# Minibinder swaps against ribosomal protein bS6

The target is bacterial small ribosomal subunit protein bS6: MRHYEIVFVVHPDQSDQVPAMVERYKQMVTESGGKIHREEDWGRRQLAYPINKIHKAHYVLMNVECNQEVLDEIVTLFRYNDAILRNLVIKTDEAVTEESLILKGERESRERRARAEQKRRLEDEAAERQAAREEAESDKDDDSDDNDYDGDDADSDDDSDEDDK

The starting minibinder is: SEEEEKRIREAFEKLLEEFIKALKEAGLEESLRKYLKEVEGMSFREGLIYLSLDMMMFEEAKEERRKSGIPLSAQ

A model of the two together, with the target as the first chain:
């Protein structure tokens, strides 16, 4: 039994087959007495150049412990599966179980987008409130700098940009 | 190990430089920005794996184009 890191690349039109592919390969490993130490779905990722009019491909990572016979069978299945564009097999010295930075980054990116959307909503609400306040004042004169009003001290989270720059 | 991490980082940076040069020579540099953004969120080991897979596919497509005369950007 040896440790391997297997990455395979699936045509995006066949992404819906990935769960079945992974399950098949996992079963081949476990039925032979091997183990799956890590399985990650990296999703569709940008290709450096279009291949047959596609711009993204589906990348899947598996860290397995298996014998050479099972590995050769899996690689053979990659070769004969038209949905699999390419694969890479790397022998490792030990099991790899730690979550990749790719999956960590996706979670953090989702959180950043959620915070940015919330900040934008707060900015929209503040702008709406400021516009209503300015309209009430500007009907009398439109140029006064007489008031500092609180409408333009955007705060807290959008400070970075107001843009009083 | 720190020595292994340094070797992986150096291998990744060297391979990336070679790939960027190859893409520019093939007239594909416009797609580089999106590609580099994909790599930015990866460890050096993950990036090396990802880049190696893409380079293998690129070289295969380049060889096929050389035989048939079809430009890579047309695919």
């Amino acid at each position: 039994m040896r440790h391997y890191e297997i990455v395979f690349v699936v045509h995006p039109d066949q992404s819906d087959q990935v769960p079945a592919m992974v399950e098949r390969y996992k079963q081949m490993v476990t039925e032979s007495g091997g183990k799956i130490h890590r399985e990650e779905d990296w999703g569709r990722r940008q290709l450096a150049y279009p291949i047959n009019k596609i711009h993204k491909a589906h990348y899947v990572l598996m860290n397995v412990e298996c014998n050479q016979e099972v590995l050769d069978e899996i690689v053979t299945l990659f070769r004969y599966n038209d949905a699999i564009l390419r694969n890479l097999v790397i022998k490792t010295d030990e099991a790899v179980t730690e979550e990749s930075l790719i999956l960590k980054g996706e979670r953090e990116s989702r959180e950043r987008r959620a915070r940015a959307e919330q900040k934008r909503r707060l900015e929209d609400e503040a702008a709406e409130r400021q516009a209503a306040r300015e309209e009430a004042e500007s009907d009398k004169d439109d140029d006064s700098d007489d008031n500092d009003y609180d409408g333009d001290d955007a705060d807290s989270d959008d400070d970075s940009d107001e843009d009083d720059k | 190990s720190e020595e292994e991490e340094k070797r992986i980082r150096e291998a990744f940076e060297k391979l990336l430089e070679e790939f960027i040069k190859a893409l520019k020579e093939a007239g594909l540099e416009e797609s580089l920005r999106k590609y580099l953004k994909e790599v930015e969120g990866m460890s050096f080991r993950e990036g090396l794996i990802y880049l190696s897979l893409d380079m293998m596919m690129f070289e295969e497509a380049k060889e096929e184009r050389r035989k048939s005369g079809i430009p890579l950007s047309a695919q």

All complexes described here are computer models, and the outcomes drawn from them are predictions rather than measurements.

## Trial 1: G41→Y and L53→I

With G41→Y in helix 2 and L53→I in helix 3, the binder scores below the starting design. Binder L53 originally nestles among target V7, V9, Y59 and R86 through L88, while binder G41 grazes target L101 and I102. The variant cannot be placed reliably. Isoleucine branches closer to the backbone and may fit this largely hydrophobic patch less well, but the added tyrosine could also be responsible.

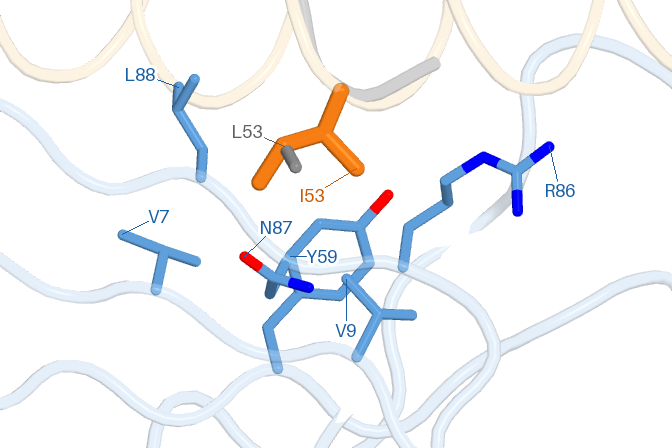
Binder L53→I, with the old side chain in gray, the new one in orange, and target V7, V9, Y59 and R86 through L88 in blue. These views use one predicted model apiece and draw its polar contacts as dashes; the discussion ignores those that don't recur across predictions.

## Trial 2: M57→D

The helix 3 swap M57→D is predicted to be very damaging. Binder M57 lies against target I51 and R86, and its backbone hydrogen-bonds to target Y49. The variant's position is uncertain, but a short, charged aspartate probably cannot replace methionine's nonpolar contact, even with an arginine nearby.

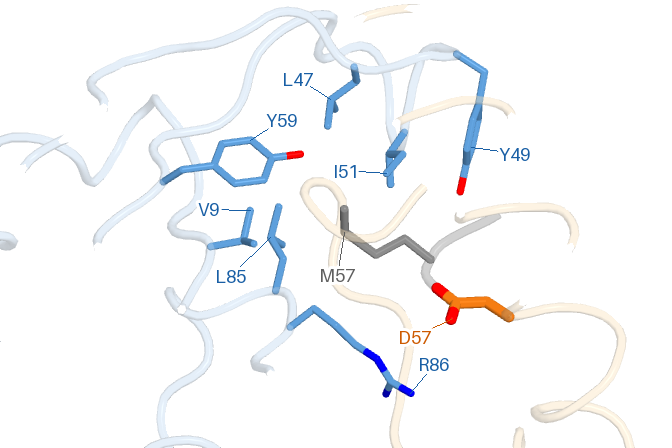
Binder M57→D, overlaid on the earlier pose, near target Y49, I51 and R86.

## Trial 3: E46→K and L72→G

Pairing E46→K in helix 3 with the loop swap L72→G ranks far worse than the start. Binder E46 touches target W42 and S100 and hydrogen-bonds to the backbone of target L101 and I102, whereas binder L72 only brushes target P50. No dependable complex emerges. Lysine cannot accept hydrogen bonds as glutamate does, which makes it the likelier cause, though the swaps are not separated.

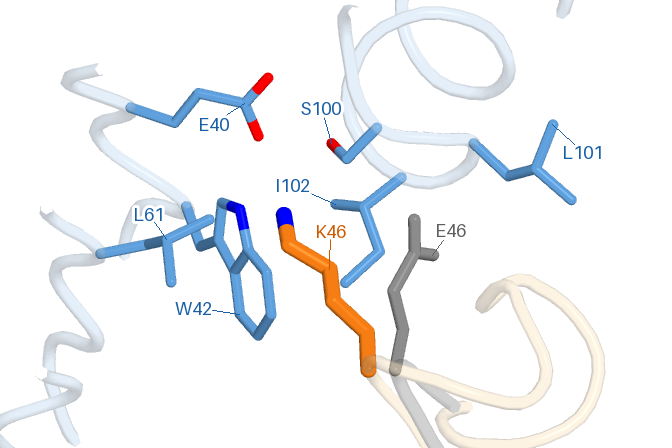
Binder E46→K, overlaid on the earlier pose, near target W42, S100, L101 and I102.

## Trial 4: R45→M and E46→R

The predicted effect of R45→M and E46→R, neighbors in helix 3, is strongly negative. Methionine cannot keep binder R45's salt bridge to target E5, and arginine puts a hydrogen-bond donor where binder E46 accepts bonds from the target backbone. Either loss could explain why the model finds no convincing placement.

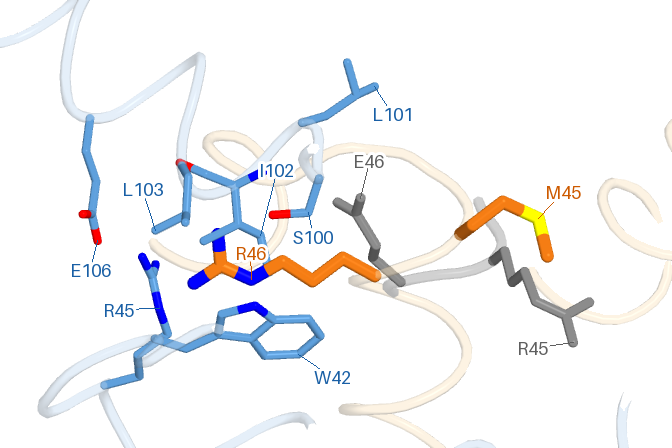
Binder R45→M and E46→R, overlaid on the earlier pose, near target W42, L101 and I102.

## Trial 5: L23→N

L23→N, in helix 1, scores far below the starting design. Binder L23 has only a glancing contact with target A48, so the interface does little to explain the drop or the variant's uncertain placement. A polar asparagine may disturb the packing between the binder's own helices.

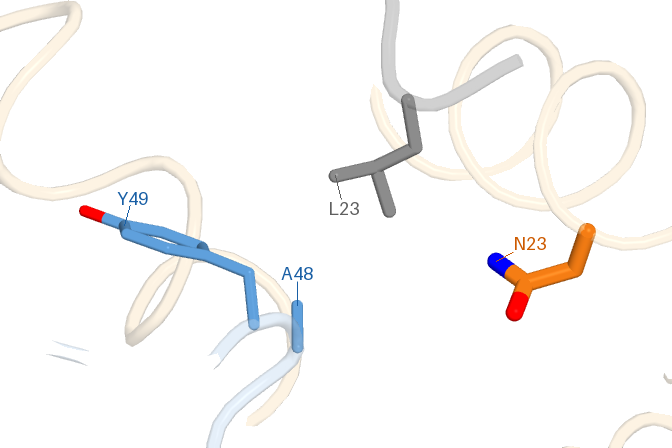
Binder L23→N, overlaid on the earlier pose, beside target A48 and Y49.

## Trial 6: Y35→I and E46→V

A binder carrying Y35→I in helix 2 and E46→V in helix 3 is predicted to bind much more weakly. Binder Y35 originally rests on target A48, and the new contacts cannot be read reliably. Valine has no polar group to take over glutamate's hydrogen bonds to target L101 and I102, a plausible cause, although the isoleucine may contribute.

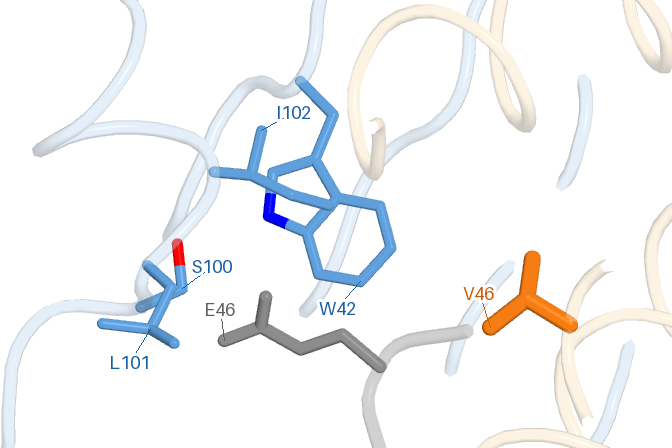
Binder E46→V, overlaid on the earlier pose, with target W42, S100, L101 and I102.

## Trial 7: K34→H

On its own, K34→H in helix 2 ranks far worse. Binder K34 lies along target Q46, and the histidine variant has no well-defined position on the target. A shorter, stiffer and mostly neutral side chain may lack the reach or charge that suits this spot.

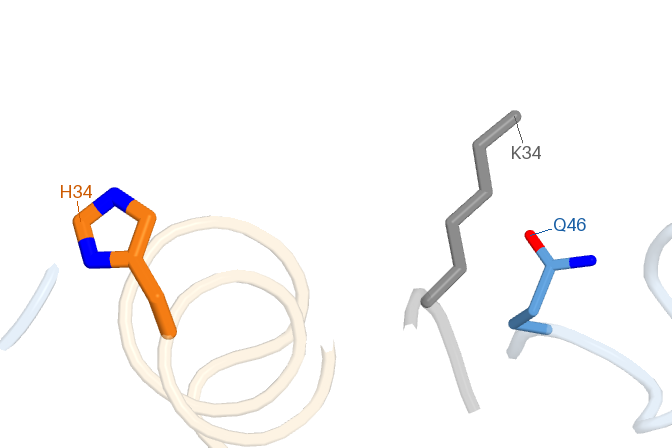
Binder K34→H, overlaid on the earlier pose, beside target Q46.

## Trial 8: Y35→E and M57→Y

Together, Y35→E in helix 2 and M57→Y in helix 3 are predicted to be highly damaging. The first puts a charge where a ring meets target A48. The second puts a rigid ring where flexible methionine fits against target I51 and R86. Either could be a poor match, and the modeled complex is too uncertain to tell which.

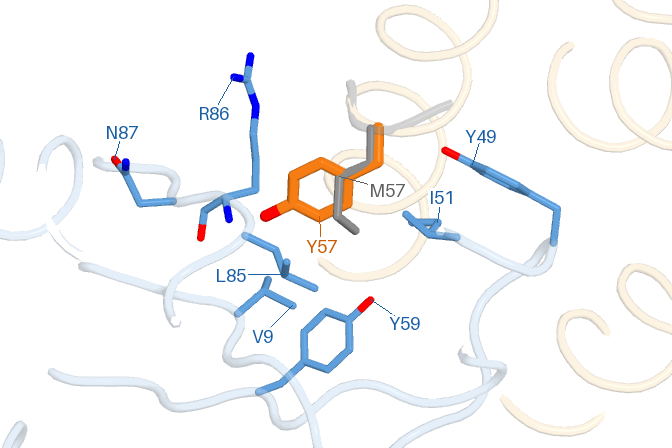
Binder M57→Y, overlaid on the earlier pose, near target V9, Y49, I51 and R86.

## Trial 9: L53→R

The helix 3 swap L53→R scores far below the start, which remains the current lead. Binder L53 covers the nonpolar side chains of target V7, V9 and L88. The variant yields no trustworthy arrangement, probably because arginine would bury a positive charge in that patch, close to target R86.

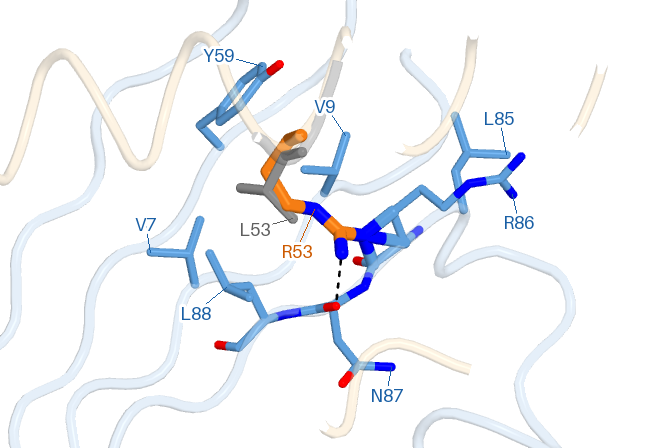
Binder L53→R among target V7, V9, Y59, R86 and L88.

## Trial 10: Y35→A and D54→N

Combining Y35→A in helix 2 with D54→N in helix 3 ranks far better, and both swaps enter the current lead. Binder N54 keeps the aspartate's hydrogen bond to target Y59, and it also touches target A48 and bonds to its backbone. Unlike aspartate, asparagine can donate a hydrogen bond, which may suit this stretch of backbone.

Binder A35 gives up the tyrosine's contact with target A48 and only skims target Q46. Elsewhere, binder L23 settles against target A48 and binder M57 against target L47, while the backbone bonds from binder M57 and F58 to target Y49 disappear. Removing the ring may let the target loop sit differently, but neither swap can be credited alone.

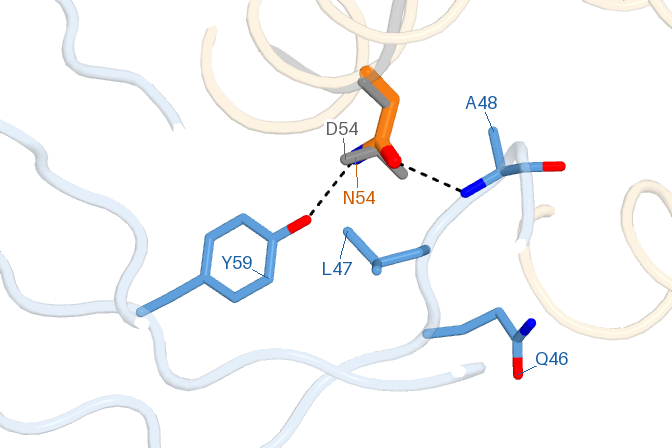
Binder D54→N with target Q46, L47, A48 and Y59.

## Trial 11: A35→S

A35→S in helix 2 is predicted to be advantageous and is carried forward. Where alanine lightly touches target Q46, serine also grazes target L47 and A48, and binder S31 gains a hydrogen bond to the backbone of target A48. A small polar side chain seems to suit this spot, perhaps by helping to position its helix.

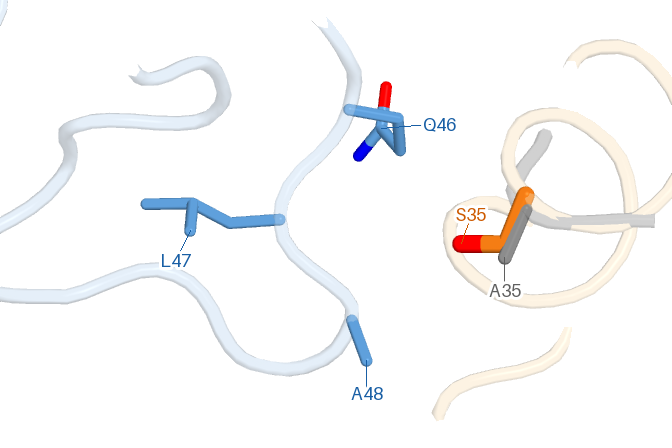
Binder A35→S beside target Q46, L47 and A48.

## Trial 12: G41→W and M56→D

With G41→W in helix 2 and M56→D in helix 3, the predicted effect is strongly negative. Binder D56 trades methionine's packing against target R86 for a salt bridge, and binder M57 gains contact with target I51. Binder W41, for all its size, still only brushes target L101 and I102. The charge pair may not repay the lost packing, or the end of helix 2 may need glycine's flexibility.

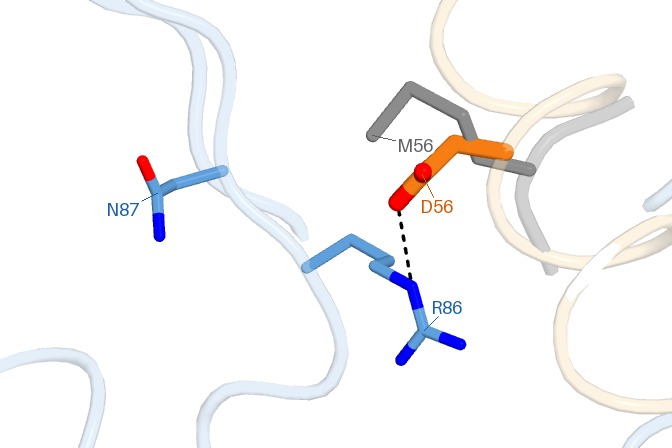
Binder M56→D beside target R86 and N87.

## Trial 13: S35→A and M56→E

S35→A in helix 2 plus M56→E in helix 3 scores below the current lead. Binder E56 forms a salt bridge with target R86 in place of methionine's packing, while binder A35 loses the light contacts with target L47 and A48. Returning to alanine undoes the gain of trial 11 and could account for the drop, so glutamate's own effect is unclear.

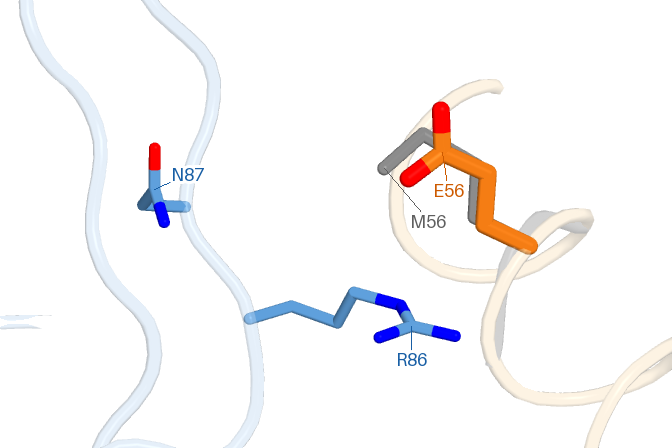
Binder M56→E beside target R86 and N87.

## Trial 14: Y50→E and Q75→L

The variant with Y50→E in helix 3 and Q75→L at the C-terminus is predicted to bind far more weakly. Binder Y50 leans on target Y59 and hydrogen-bonds to the backbone of target Q46, whereas binder Q75 makes no lasting contact. The variant's placement is unresolved. Losing the tyrosine is the likelier cause, since glutamate offers neither a ring nor a donor.

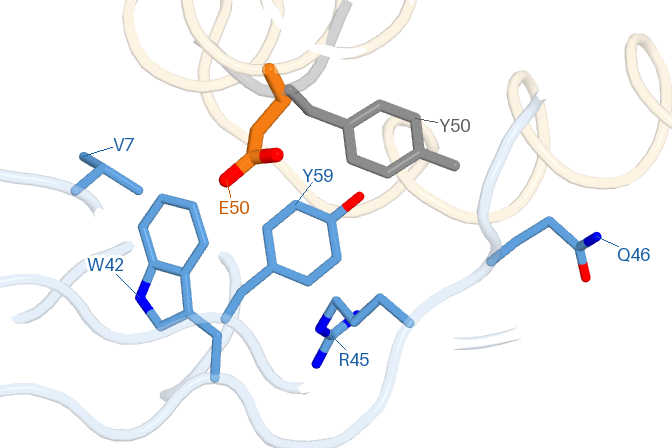
Binder Y50→E, overlaid on the earlier pose, near target R45, Q46 and Y59.

## Trial 15: E38→W and Q75→E

E38→W in helix 2, together with the terminal swap Q75→E, ranks far worse. Binder E38 makes a salt bridge with target R45 and a hydrogen bond to the backbone of target Q46. Tryptophan lies against target R45 and E106 but makes neither bond, and binder E46 also loses its bond to the backbone of target I102. Binder position 75 still has no stable contact, so the lost polar links probably matter most.

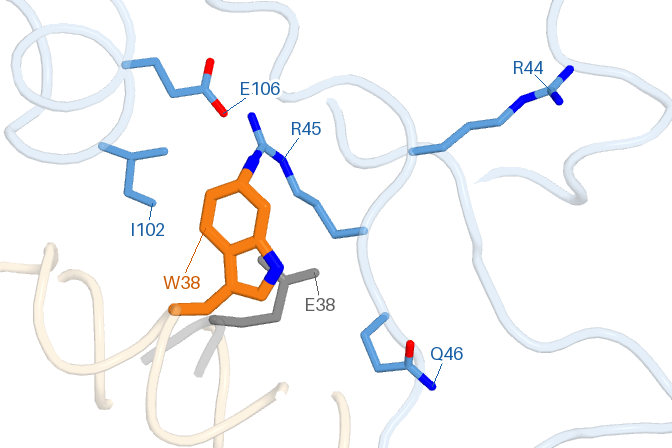
Binder E38→W with target R45, Q46, I102 and E106.

## Trial 16: M56→Y and M57→F

The adjacent helix 3 swaps M56→Y and M57→F are predicted to be very damaging. Binder Y56 meets target L88 instead of R86, and binder F57 keeps target V9 and R86 but loses L47. The whole binder shifts, breaking its R45 salt bridge to target E5. Binder E46 parts from target W42, and binder I49 slides from target V7 to W42. The rings may be too bulky or rigid for the space the methionines fill.

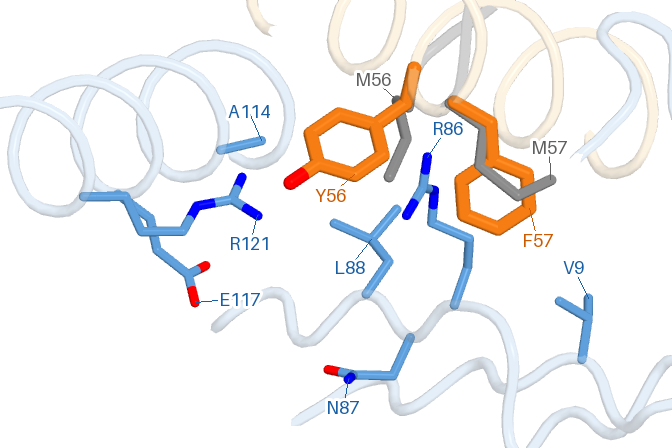
Binder M56→Y and M57→F, with the old binder overlaid on the new pose, near target V9, R86 and L88.

## Trial 17: L23→V and F44→P

With L23→V in helix 1 and F44→P at the start of helix 3, the design is predicted to bind more tightly and becomes the current lead. Binder V23 touches target A48 as leucine does, and neither residue at binder position 44 has a lasting target contact.

The contacts change elsewhere. Binder I49 reaches target W42, and binder Y50 reaches target R45. Binder N54 gains a hydrogen bond to the backbone of target Q46, giving up its bond to target Y59 and its packing against target A48. Proline often suits a helix's first turn and may adjust how helix 3 sits, though the smaller valine could also contribute.

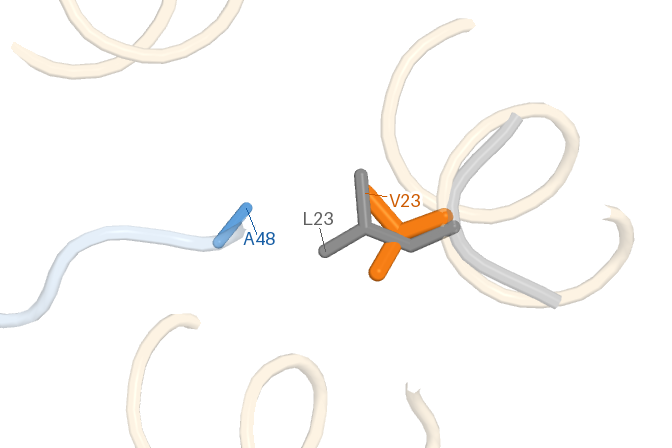
Binder L23→V beside target A48.

## Trial 18: E46→Y

E46→Y in helix 3 scores far below the current lead. The tyrosine stays against target W42 and S100 and finds hydrogen bonds to target E5 and R38, but abandons the backbone of target L101 and I102. Binder F58 also loses touch with target A48. Glutamate probably caps the start of that target helix, a role the new bonds do not appear to replace.

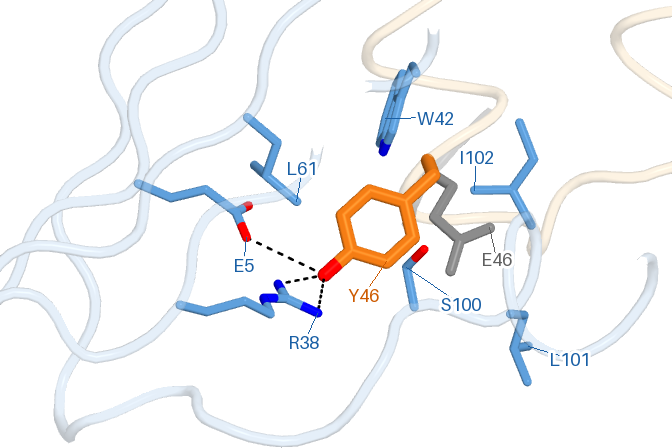
Binder E46→Y with target E5, R38, W42, S100, L101 and I102.

## Trial 19: K34→I and E60→R

For K34→I in helix 2 with E60→R in helix 3, the predicted effect is sharply negative. Binder I34 keeps lysine's contact with target Q46, but binder R60 replaces a salt bridge to target R86 with two positive charges side by side. Binder N54 regains target A48 packing and its Y59 bond, and binder M57 reaches target I51. Meanwhile, binder V23, E38 and I49 lose packing against target A48, R45 and W42, respectively. Repulsion is a likely cause, although losing the lysine may also matter.

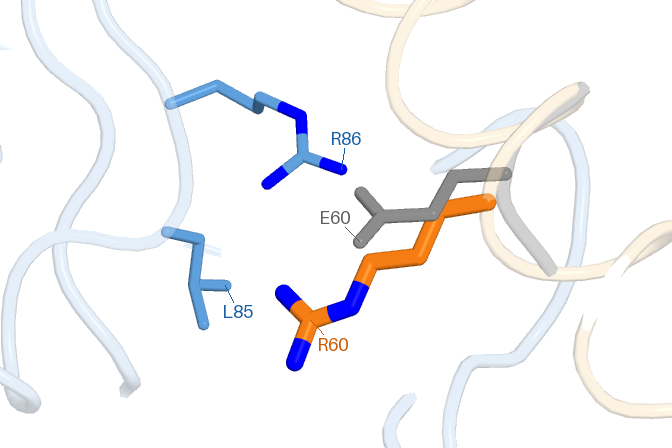
Binder E60→R beside target L85 and R86.

## The design with L23→V, Y35→S, F44→P and D54→N

The overall best design comes from trial 17. It ranks far better than the start and has a confidently modeled interface.

Its sequence is: SEEEEKRIREAFEKLLEEFIKAVKEAGLEESLRKSLKEVEGMSPREGLIYLSLNMMMFEEAKEERRKSGIPLSAQ

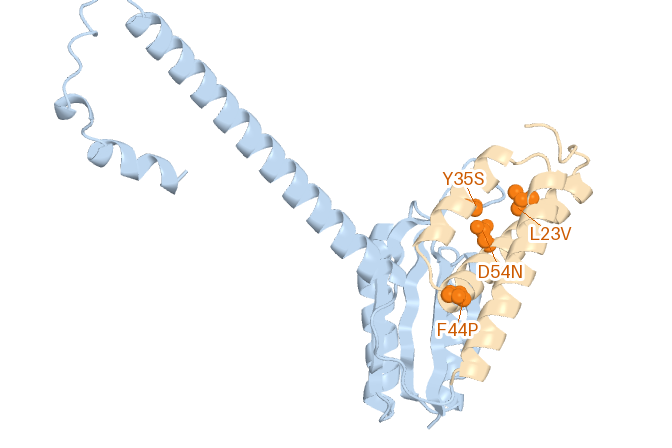
The final complex, with the target in pale blue, the binder in pale orange, and the side chains that differ from the start as orange spheres.

## What bS6 wants from a binder

The predictions favor a nonpolar face on binder helix 3, with I49, L53 and M57 covering target V7, V9, W42, L47 and L88. Leucine is preferred at binder position 53, and flexible methionines at 56 and 57.

Around that face, they favor glutamate at three binder positions: 46 for the backbone of target L101 and I102, 38 for target R45, and 60 for target R86. Target Q46 through A48 is best met by the hydrogen-bond donors of binder Y50 and N54, with lysine at binder position 34, a small serine at 35 and a nonpolar residue at 23. The evidence for binder positions 38, 50, 54, 56 and 60, and for proline at 44, comes only from paired swaps, and I49 is never varied.

The predictions argue against replacing binder E46, putting a charge at binder position 53 or 57, installing rings at both 56 and 57, or facing target R86 with a positive side chain. A new salt bridge or hydrogen bond does not ensure a better rank when it displaces an existing contact.